Peptide deformylase, the bacterial enzyme that removes the formyl group from newly made proteins, presents a binder with a mixed chemical problem. In this version from Gammaproteobacteria, the site combines nonpolar side chains, loops with backbone groups available for hydrogen bonding, and charged residues, many of them acidic. A binder has to cover the nonpolar surface while finding partners for the polar groups it takes out of water.

The target sequence is: MALLEILKYPDPRLRIKAQPVVSIDDELRRIAEDMYETMYDSCGVGLAGTQVNIHQRIFTMDVSEARDQRICVLNPEILHKEGIQYEAEGCLSVGGGAYDKVERALKVRLRGMDLDGKTFEIEAEGLMAVCIQHEIDHLNGILFIDHLSRLKQDRIRKKIVKSERRE

The starting design, a minibinder of 70 residues, is: QHYSDDDVMEVFKKDRRIFNTLYRFKMRGLSREEFYQALKEKGLLNSPEIKDDGMLQAILEYMENFHPQF

Modelled complex:
């Protein structure tokens, strides 16, 4: 297993829309394992393939308090959204310590496929619902900052530039 | 003490028990003082990766400002 490089905004590869997974083979299983390790190593709650330059519709997550209930989702699709929540998010691909509140559905019903090719559904609420929506955005080339006002986006860009300087 | 967020992340990578303990309590809405007590109860204040009080304070400050990362 190896750690994958996490792409950082404004890397244009973060904007590539992921393609459907059409076959599940041992290489895809290795990618998923590397994504799990990368997610945990970076203290992430979730990780999308796009963030690690894998342009297939795959993401991993673990929203458990003990960080011991990992899930890999292939070809995710939100079937239903309900309610509203407005919680702060950060992104492994956005530096400078950036975070802000993003409006998300409070509950989602997710359909996906596991690495054995089995279809499953998850009824998610709260943090898990935020994670699912955030990771699916990544697969569509969308970053959480895209949901923010231009003023907030400018503030985040300035934080990123400042964090990269040595003063 | 002049530890960066990257320095804190290196501690978390070398001793994952530290972040995993603090993350659990952060998700429950606990404060900086409660983070300290959580580490103390787990014996993690003695982790060799927490080199000095400055590093401990950097970890606690990081967790105070922590938001879930995706």
């Amino acid at each position: 297993m190896a750690l994958l490089e996490i792409l950082k905004y404004p890397d244009p590869r973060l904007r590539i829309k992921a393609q459907p997974v059409v076959s599940i083979d041992d290489e895809l299983r290795r990618i998923a394992e590397d994504m799990y390790e990368t997610m945990y190593d970076s203290c992430g709650v979730g990780l999308a393939g796009t963030q690690v330059n894998i342009h297939q519709r795959i993401f991993t997550m673990d929203v458990s308090e003990a960080r011991d209930q990992r899930i890999c989702v292939l070809n995710p699709e939100i079937l239903h959204k309900e309610g509203i929540q407005y919680e702060a998010e950060g992104c492994l691909s956005v530096g400078g310590g950036a975070y802000d509140k993003v409006e998300r559905a409070l509950k989602v019903r997710l359909r996906g496929m596991d690495l054995d090719g089995k279809t499953f559904e998850i009824e998610a609420e709260g943090l898990m619902a935020v994670c699912i929506q955030h990771e699916i955005d990544h697969l569509n080339g969308i970053l959480f900052i895209d949901h923010l006002s231009r003023l907030k986006q400018d503030r985040i860009r300035k934080k990123i530039v400042k964090s990269e300087r040595r003063e | 003490q002049h530890y960066s967020d990257d320095d804190v992340m290196e501690v978390f990578k070398k001793d994952r028990r530290i972040f995993n303990t603090l993350y659990r309590f952060k998700m429950r809405g606990l404060s900086r003082e409660e983070f300290y007590q959580a580490l103390k109860e787990k014996g993690l204040l003695n982790s060799p990766e927490i080199k000095d009080d400055g590093m401990l304070q950097a970890i606690l400050e990081y967790m105070e400002n922590f938001h879930p990362q995706f």

Every structure and outcome described here reflects a computed prediction of the interface, and none is a laboratory measurement.

The starting binder meets the target in two ways. Its first two helices lie against target residues from Glu37 to Val45 and from Glu65 to Arg67. Its tail, His67 to Phe70, forms backbone hydrogen bonds with target Val45, Gly90 and Leu92. Each candidate below is made from the template, meaning the best design so far, and is compared with it.

With Arg17Lys, the complex is likely about as tight as it is with the template. Position 17 lies on the binder's second helix, and neither arginine nor lysine makes lasting contact with the target from there. The exchange keeps a long, positively charged side chain at a position outside the interface, which probably explains the indifference. The template keeps Arg17.

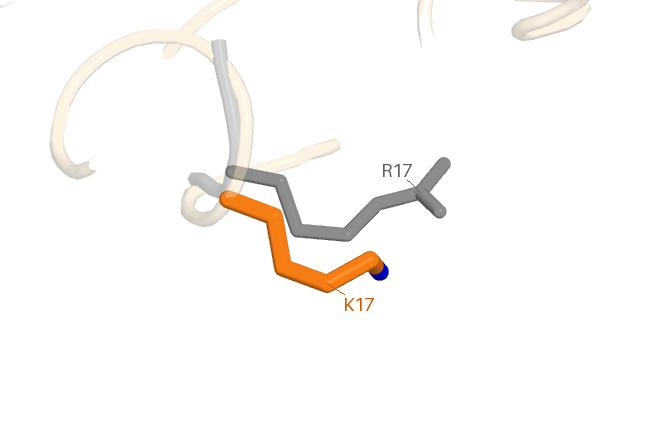
Arg17Lys is shown with the old side chain in gray and the new one in orange; target residues, blue in these close-ups, are too distant to appear here. Each close-up shows one of several predicted models, with close polar atoms joined by dashes; the discussion ignores those that don't recur across predictions.

The Lys13Ala variant should bind the target about as well as the template does. Lys13, on the binder's first helix, rests against target Asp41, whereas alanine only grazes it. A lysine beside an aspartate can look important, but such pairs compete with water and often contribute little, as seems to be the case here. The mutation is not carried forward.

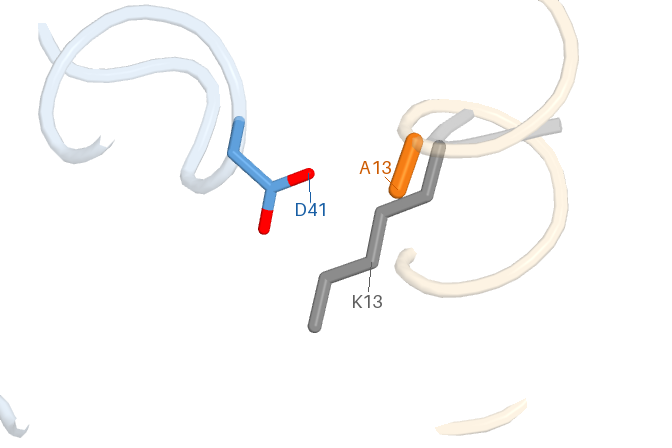
Lys13Ala is shown beside target Asp41.

In comparison to the template, the binder carrying Phe12Arg shows a large loss of predicted affinity. Phe12, also on the first helix, lays its ring against target Cys43. With arginine there, the binder cannot be placed on the target with confidence, so there are no new contacts to interpret. A reasonable inference is that a charged group is poorly suited to a spot next to the fairly nonpolar cysteine side chain. Phe12 stays.

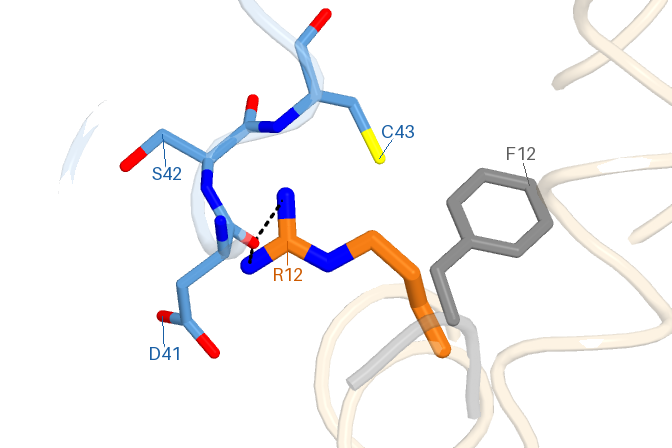
Phe12Arg is shown with target Asp41, Ser42 and Cys43.

For Tyr23Val, modelled affinity is far lower than the template's. From the binder's second helix, Tyr23 reaches target Val45, Glu65 and Arg67. The valine variant yields no reliable arrangement of the complex. Valine is probably too short to span the surface that the aromatic ring covers, and its branching close to the backbone is also less favorable in a helix. The template retains Tyr23.

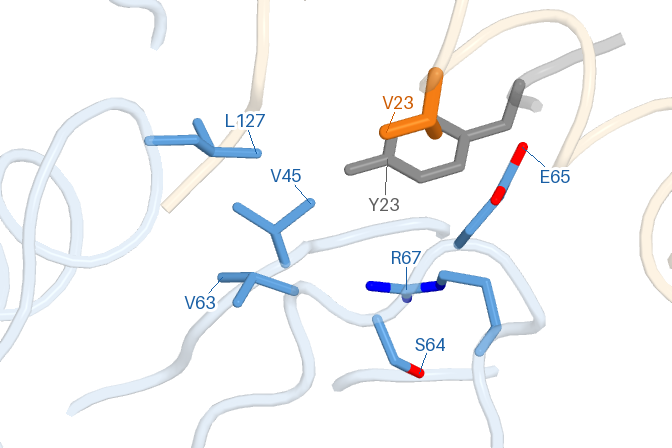
Tyr23Val is shown among target Val45, Val63, Ser64, Glu65, Arg67 and Leu127.

Phe12Glu is predicted to be a large step back from the template. Glutamate hardly reaches target Cys43, against which the phenylalanine sits. Binder Met27 picks up a contact with target Leu127, but binder Lys13 leaves target Asp41, binder Arg16 loses its salt bridge to target Glu37, and binder Asn20 loses its hydrogen bond to target Arg67. Since both signs of charge fare badly at position 12, the likely requirement is a nonpolar side chain. The template is unchanged.

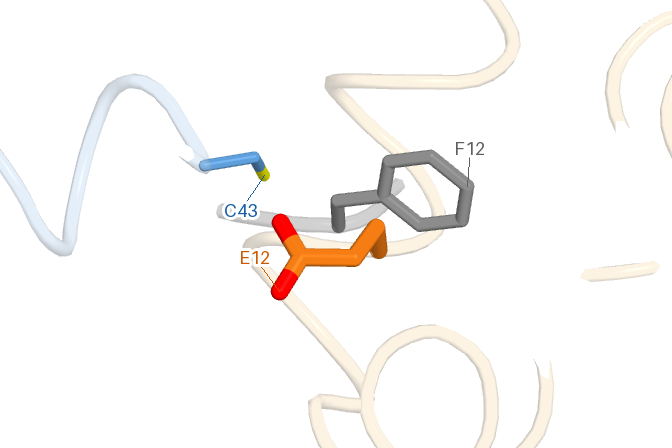
Phe12Glu is shown next to target Cys43.

The complex formed with the binder bearing Arg24Ala is likely much tighter than that formed with the template. Arg24, on the second helix, lies against target Ala66, while alanine just brushes target Glu65. The gains appear elsewhere: binder Tyr23 now presses against target Val63 and hydrogen bonds to its backbone, and binder Asp7 forms a salt bridge with target Arg166. Meanwhile, binder Met9 leaves target Ser42 and Cys43, and binder Arg16 loses its bridge to target Glu37.

Removing a bulky side chain may let the helix settle against the target loop, so that its neighbor makes better contacts. The Arg24Ala design becomes the template.

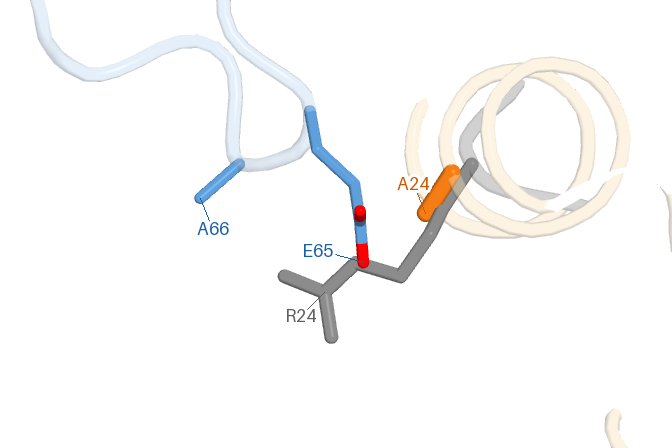
Arg24Ala is shown with target Glu65 and Ala66.

The Arg28His variant should bind less tightly than this new template. Arg28, on the binder's second helix, both touches target Glu65 and forms a salt bridge with it. Histidine keeps the contact and offers a hydrogen bond, but it is shorter and mostly uncharged at neutral pH, so the loss plausibly reflects weaker attraction to the carboxylate. Among other shifts, binder Met9 returns to target Ser42 and Cys43, and binder Tyr23 loses a contact with target Leu127. Arg28 is kept.

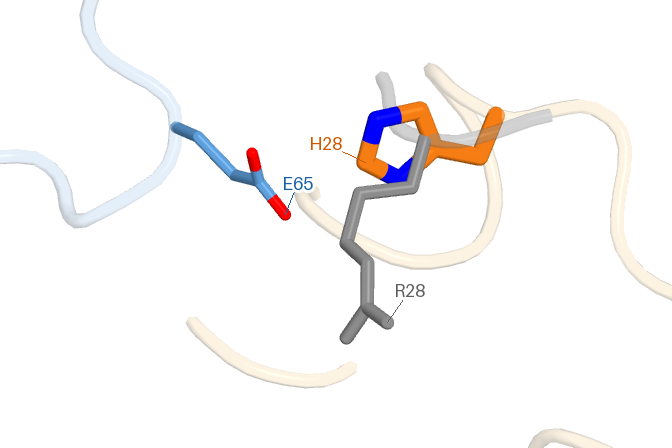
Arg28His is shown beside target Glu65.

Relative to the template, the binder carrying Ala24Asn shows a large drop in computed affinity. Asparagine makes fuller contact with target Glu65 than alanine does, and binder Met9 and Arg16 regain their earlier partners. However, binder Tyr23 no longer rests on target Val63 or Leu127, and the bridge from binder Asp7 to target Arg166 disappears. Arginine and asparagine both do much worse than alanine, which suggests that position 24 serves best by staying small and leaving room for Tyr23. Ala24 remains.

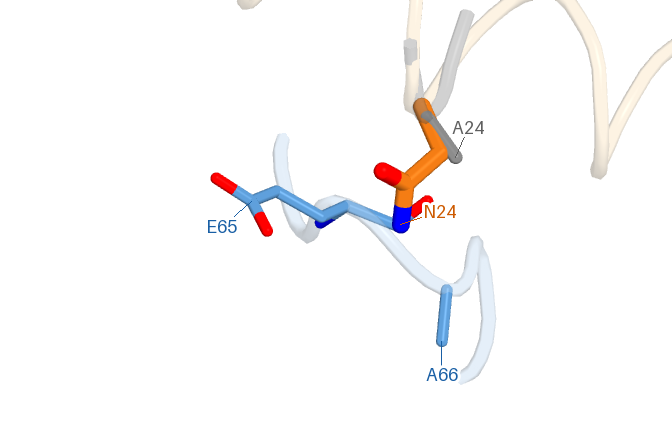
Ala24Asn is shown with target Glu65 and Ala66.

For Phe19Ile, expected affinity is far below the template's. Phe19, on the second helix, sits against target Cys43, and isoleucine makes no consistent contact with the target in this candidate. Binder Tyr23 also shifts, leaving target Val63 and hydrogen bonding to the backbone of target Cys43 instead. Isoleucine is thoroughly nonpolar, so the reach and flat shape of the ring are probably what is missed. The mutation is set aside.

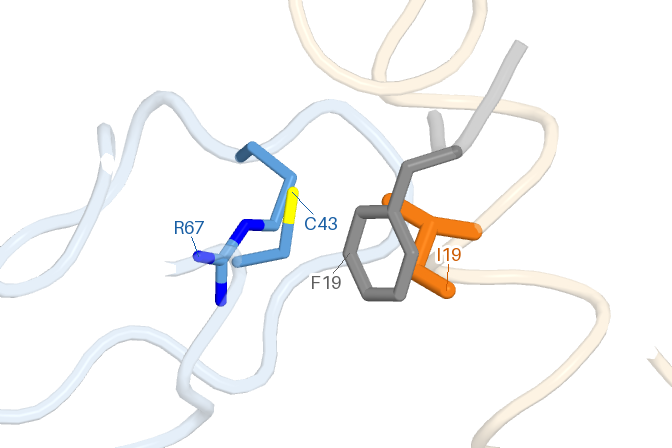
Phe19Ile is shown with target Cys43 and Arg67.

Pro68Ile amounts to no real change from the template in predicted binding. In the binder's tail, Pro68 touches target Leu127 and shares a backbone hydrogen bond with target Gly90. Isoleucine preserves both and adds contact with target Val45, although neighboring binder His67 loses touch with target Ala88, among other shifts. The proline ring appears dispensable when another nonpolar residue maintains the backbone pairing. With no clear gain, the template keeps Pro68.

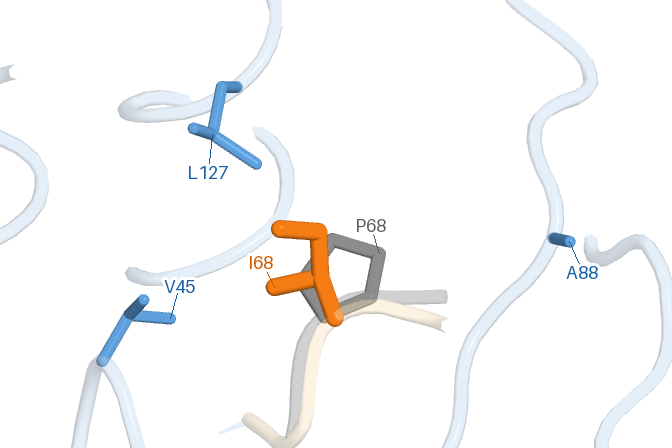
Pro68Ile is shown among target Val45, Ala88 and Leu127.

With Phe12Leu, the complex is likely looser than with the template. Here Phe12 only skims target Cys43, and leucine does the same, so the direct contacts do not explain the difference. Elsewhere, binder Tyr23 and Met27 both lose target Leu127, while the first helix gains contacts with target Ser42 and Cys43. The ring may help position the helices. Leucine costs less than the charged residues do on the earlier template, consistent with a position that favors nonpolar bulk, and Phe12 stays.

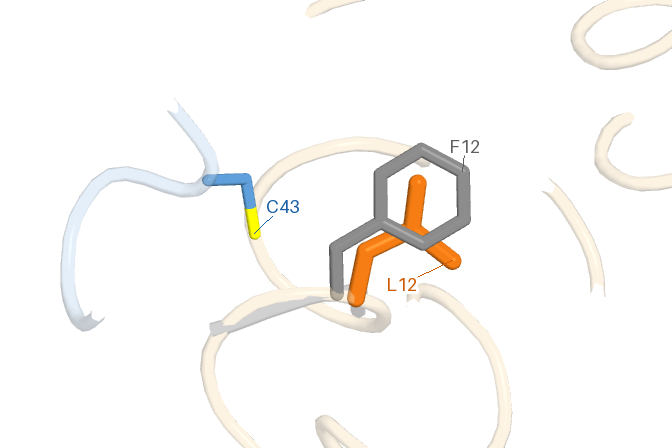
Phe12Leu is shown next to target Cys43.

The Met27Tyr variant should hold the target less tightly than the template does. Met27, on the second helix, lies against target Leu127. Tyrosine keeps that contact and also reaches target Glu65, but binder Tyr23 loses its own contact with that leucine, and the binder's Asp7 salt bridge goes. Renewed contacts from binder Met9 and Arg16 evidently do not compensate. A flexible methionine may fit this shared space more easily than a rigid ring, and it is retained.

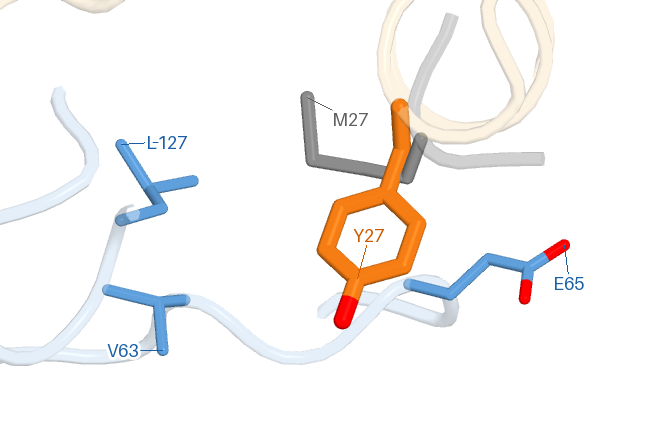
Met27Tyr is shown with target Val63, Glu65 and Leu127.

In comparison to the template, the binder carrying Phe66Trp shows a gain in predicted affinity. Position 66 is in the loop leading into the binder's tail, and neither ring makes sustained contact with the target. Elsewhere, binder Met9 meets target Cys43, binder Arg16 bridges to target Glu37, and binder Asn20 rests on target Arg67. Binder Tyr23 loses target Val45 and Leu127, and binder Asp7 loses target Arg166.

These exchanges offer no clear explanation, though the larger ring might steady the tail against the rest of the binder. The mutation is carried forward, making Arg24Ala/Phe66Trp the template.

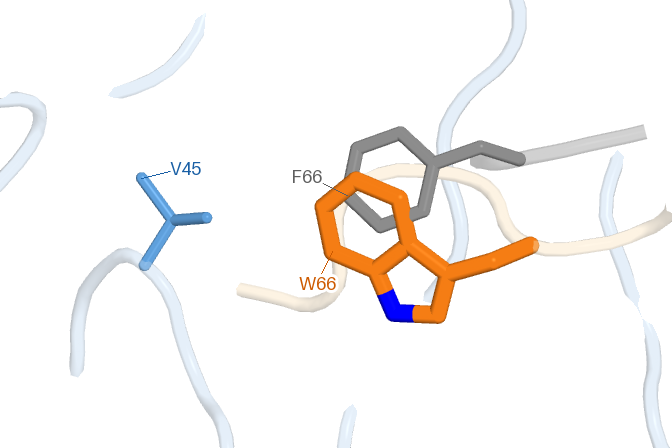
Phe66Trp is shown with target Val45.

For Arg16Leu, computed affinity is lower than the template's. Arg16, on the second helix, forms a salt bridge with target Glu37 and lies along target Tyr40. Leucine cannot pair with the acid and makes only glancing contact with target Tyr40 and Cys43. Both the length and the charge of arginine probably help here, although this mutation cannot separate the two. Arg16 stays.

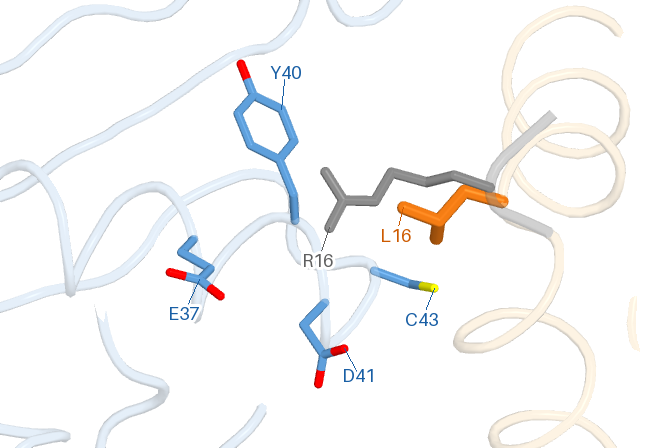
Arg16Leu is shown with target Glu37, Tyr40, Asp41 and Cys43.

Met9Tyr is a predicted step back from the template. Both side chains reach from the binder's first helix to target Cys43, so the contacts alone do not account for the result. One possibility is that the pliable methionine conforms to this surface better than a broad ring with a polar hydroxyl. The template keeps Met9.

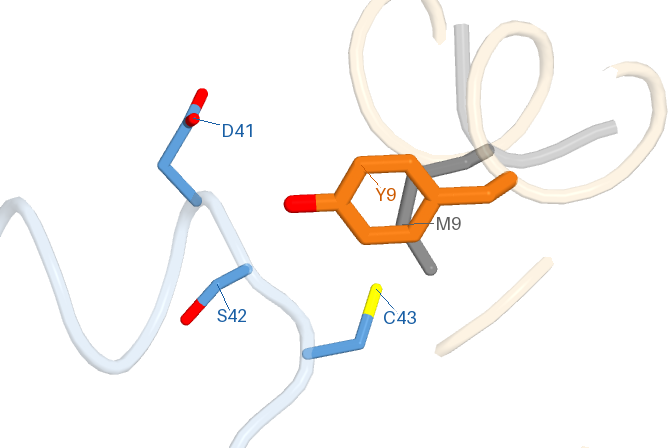
Met9Tyr is shown with target Asp41, Ser42 and Cys43.

When Phe19Ile is made on the template that includes Trp66, the complex is likely much looser than with that template. This time isoleucine does touch target Cys43, just as phenylalanine does. The penalty is therefore large whether or not the contact survives, which strengthens the inference that the size and shape of the ring matter, perhaps for the binder's own packing as well. Phe19 is retained.

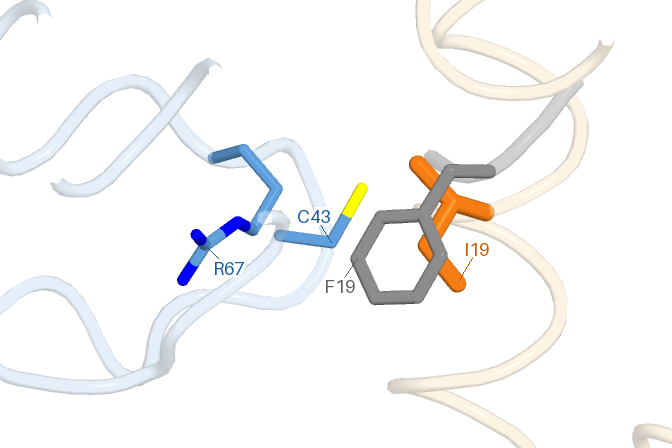
Phe19Ile is shown beside target Cys43 and Arg67.

The His67Met variant should bind the target about as well as the template does. His67, in the binder's tail, rests against target Ala88 and Tyr99, and methionine lies against the same two residues. This suggests that the position mainly needs a side chain large enough to cover that patch, and that the ring and polar nitrogens of histidine add little. The template keeps His67.

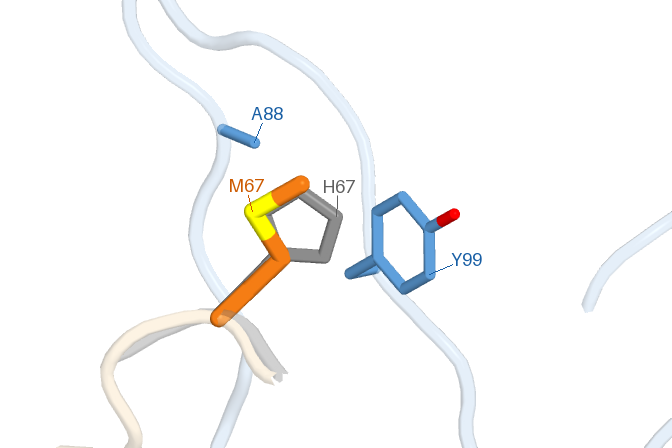
His67Met is shown with target Ala88 and Tyr99.

The best design of the series is Arg24Ala/Phe66Trp. It is predicted to bind far better than the starting design, and its interface is modelled with confidence.

Its sequence is: QHYSDDDVMEVFKKDRRIFNTLYAFKMRGLSREEFYQALKEKGLLNSPEIKDDGMLQAILEYMENWHPQF

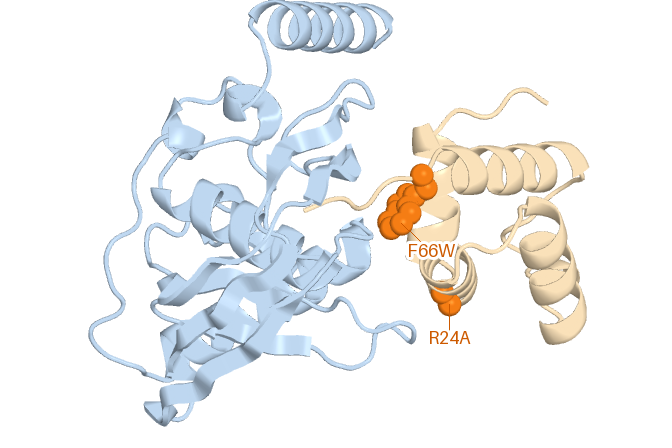
The whole final complex is shown with the target in pale blue, the binder in pale orange, and the changed side chains, Ala24 and Trp66, as orange spheres.

The predictions favor a binder that gathers nonpolar side chains around target Cys43, with phenylalanine at binder positions 12 and 19 and methionine at 9. Along the second helix, they favor Tyr23 lying against target Val63, Glu65 and Arg67 and hydrogen bonding to the loop backbone, with a small alanine beside it at 24 and a flexible methionine at 27 against target Leu127. Arginine is preferred at binder positions 16 and 28, facing target Glu37 and Glu65. Tryptophan is preferred to phenylalanine at 66, apparently for an indirect reason.

In the modelled tail, binder residues 68 to 70 pair with the target backbone, and Phe70 nestles among target residues that include Val45, Leu127, Val130 and His134. Gln69 and Phe70 are never varied, so their importance is inferred from structure alone. Binder positions 13, 17, 67 and 68 tolerate the replacements tried. The changes to avoid, as the predictions have it, are charge at 12, smaller aliphatic residues in place of the rings at 12, 19 and 23, larger polar residues at 24, tyrosine in place of methionine at 9 or 27, and loss of the arginines at 16 and 28.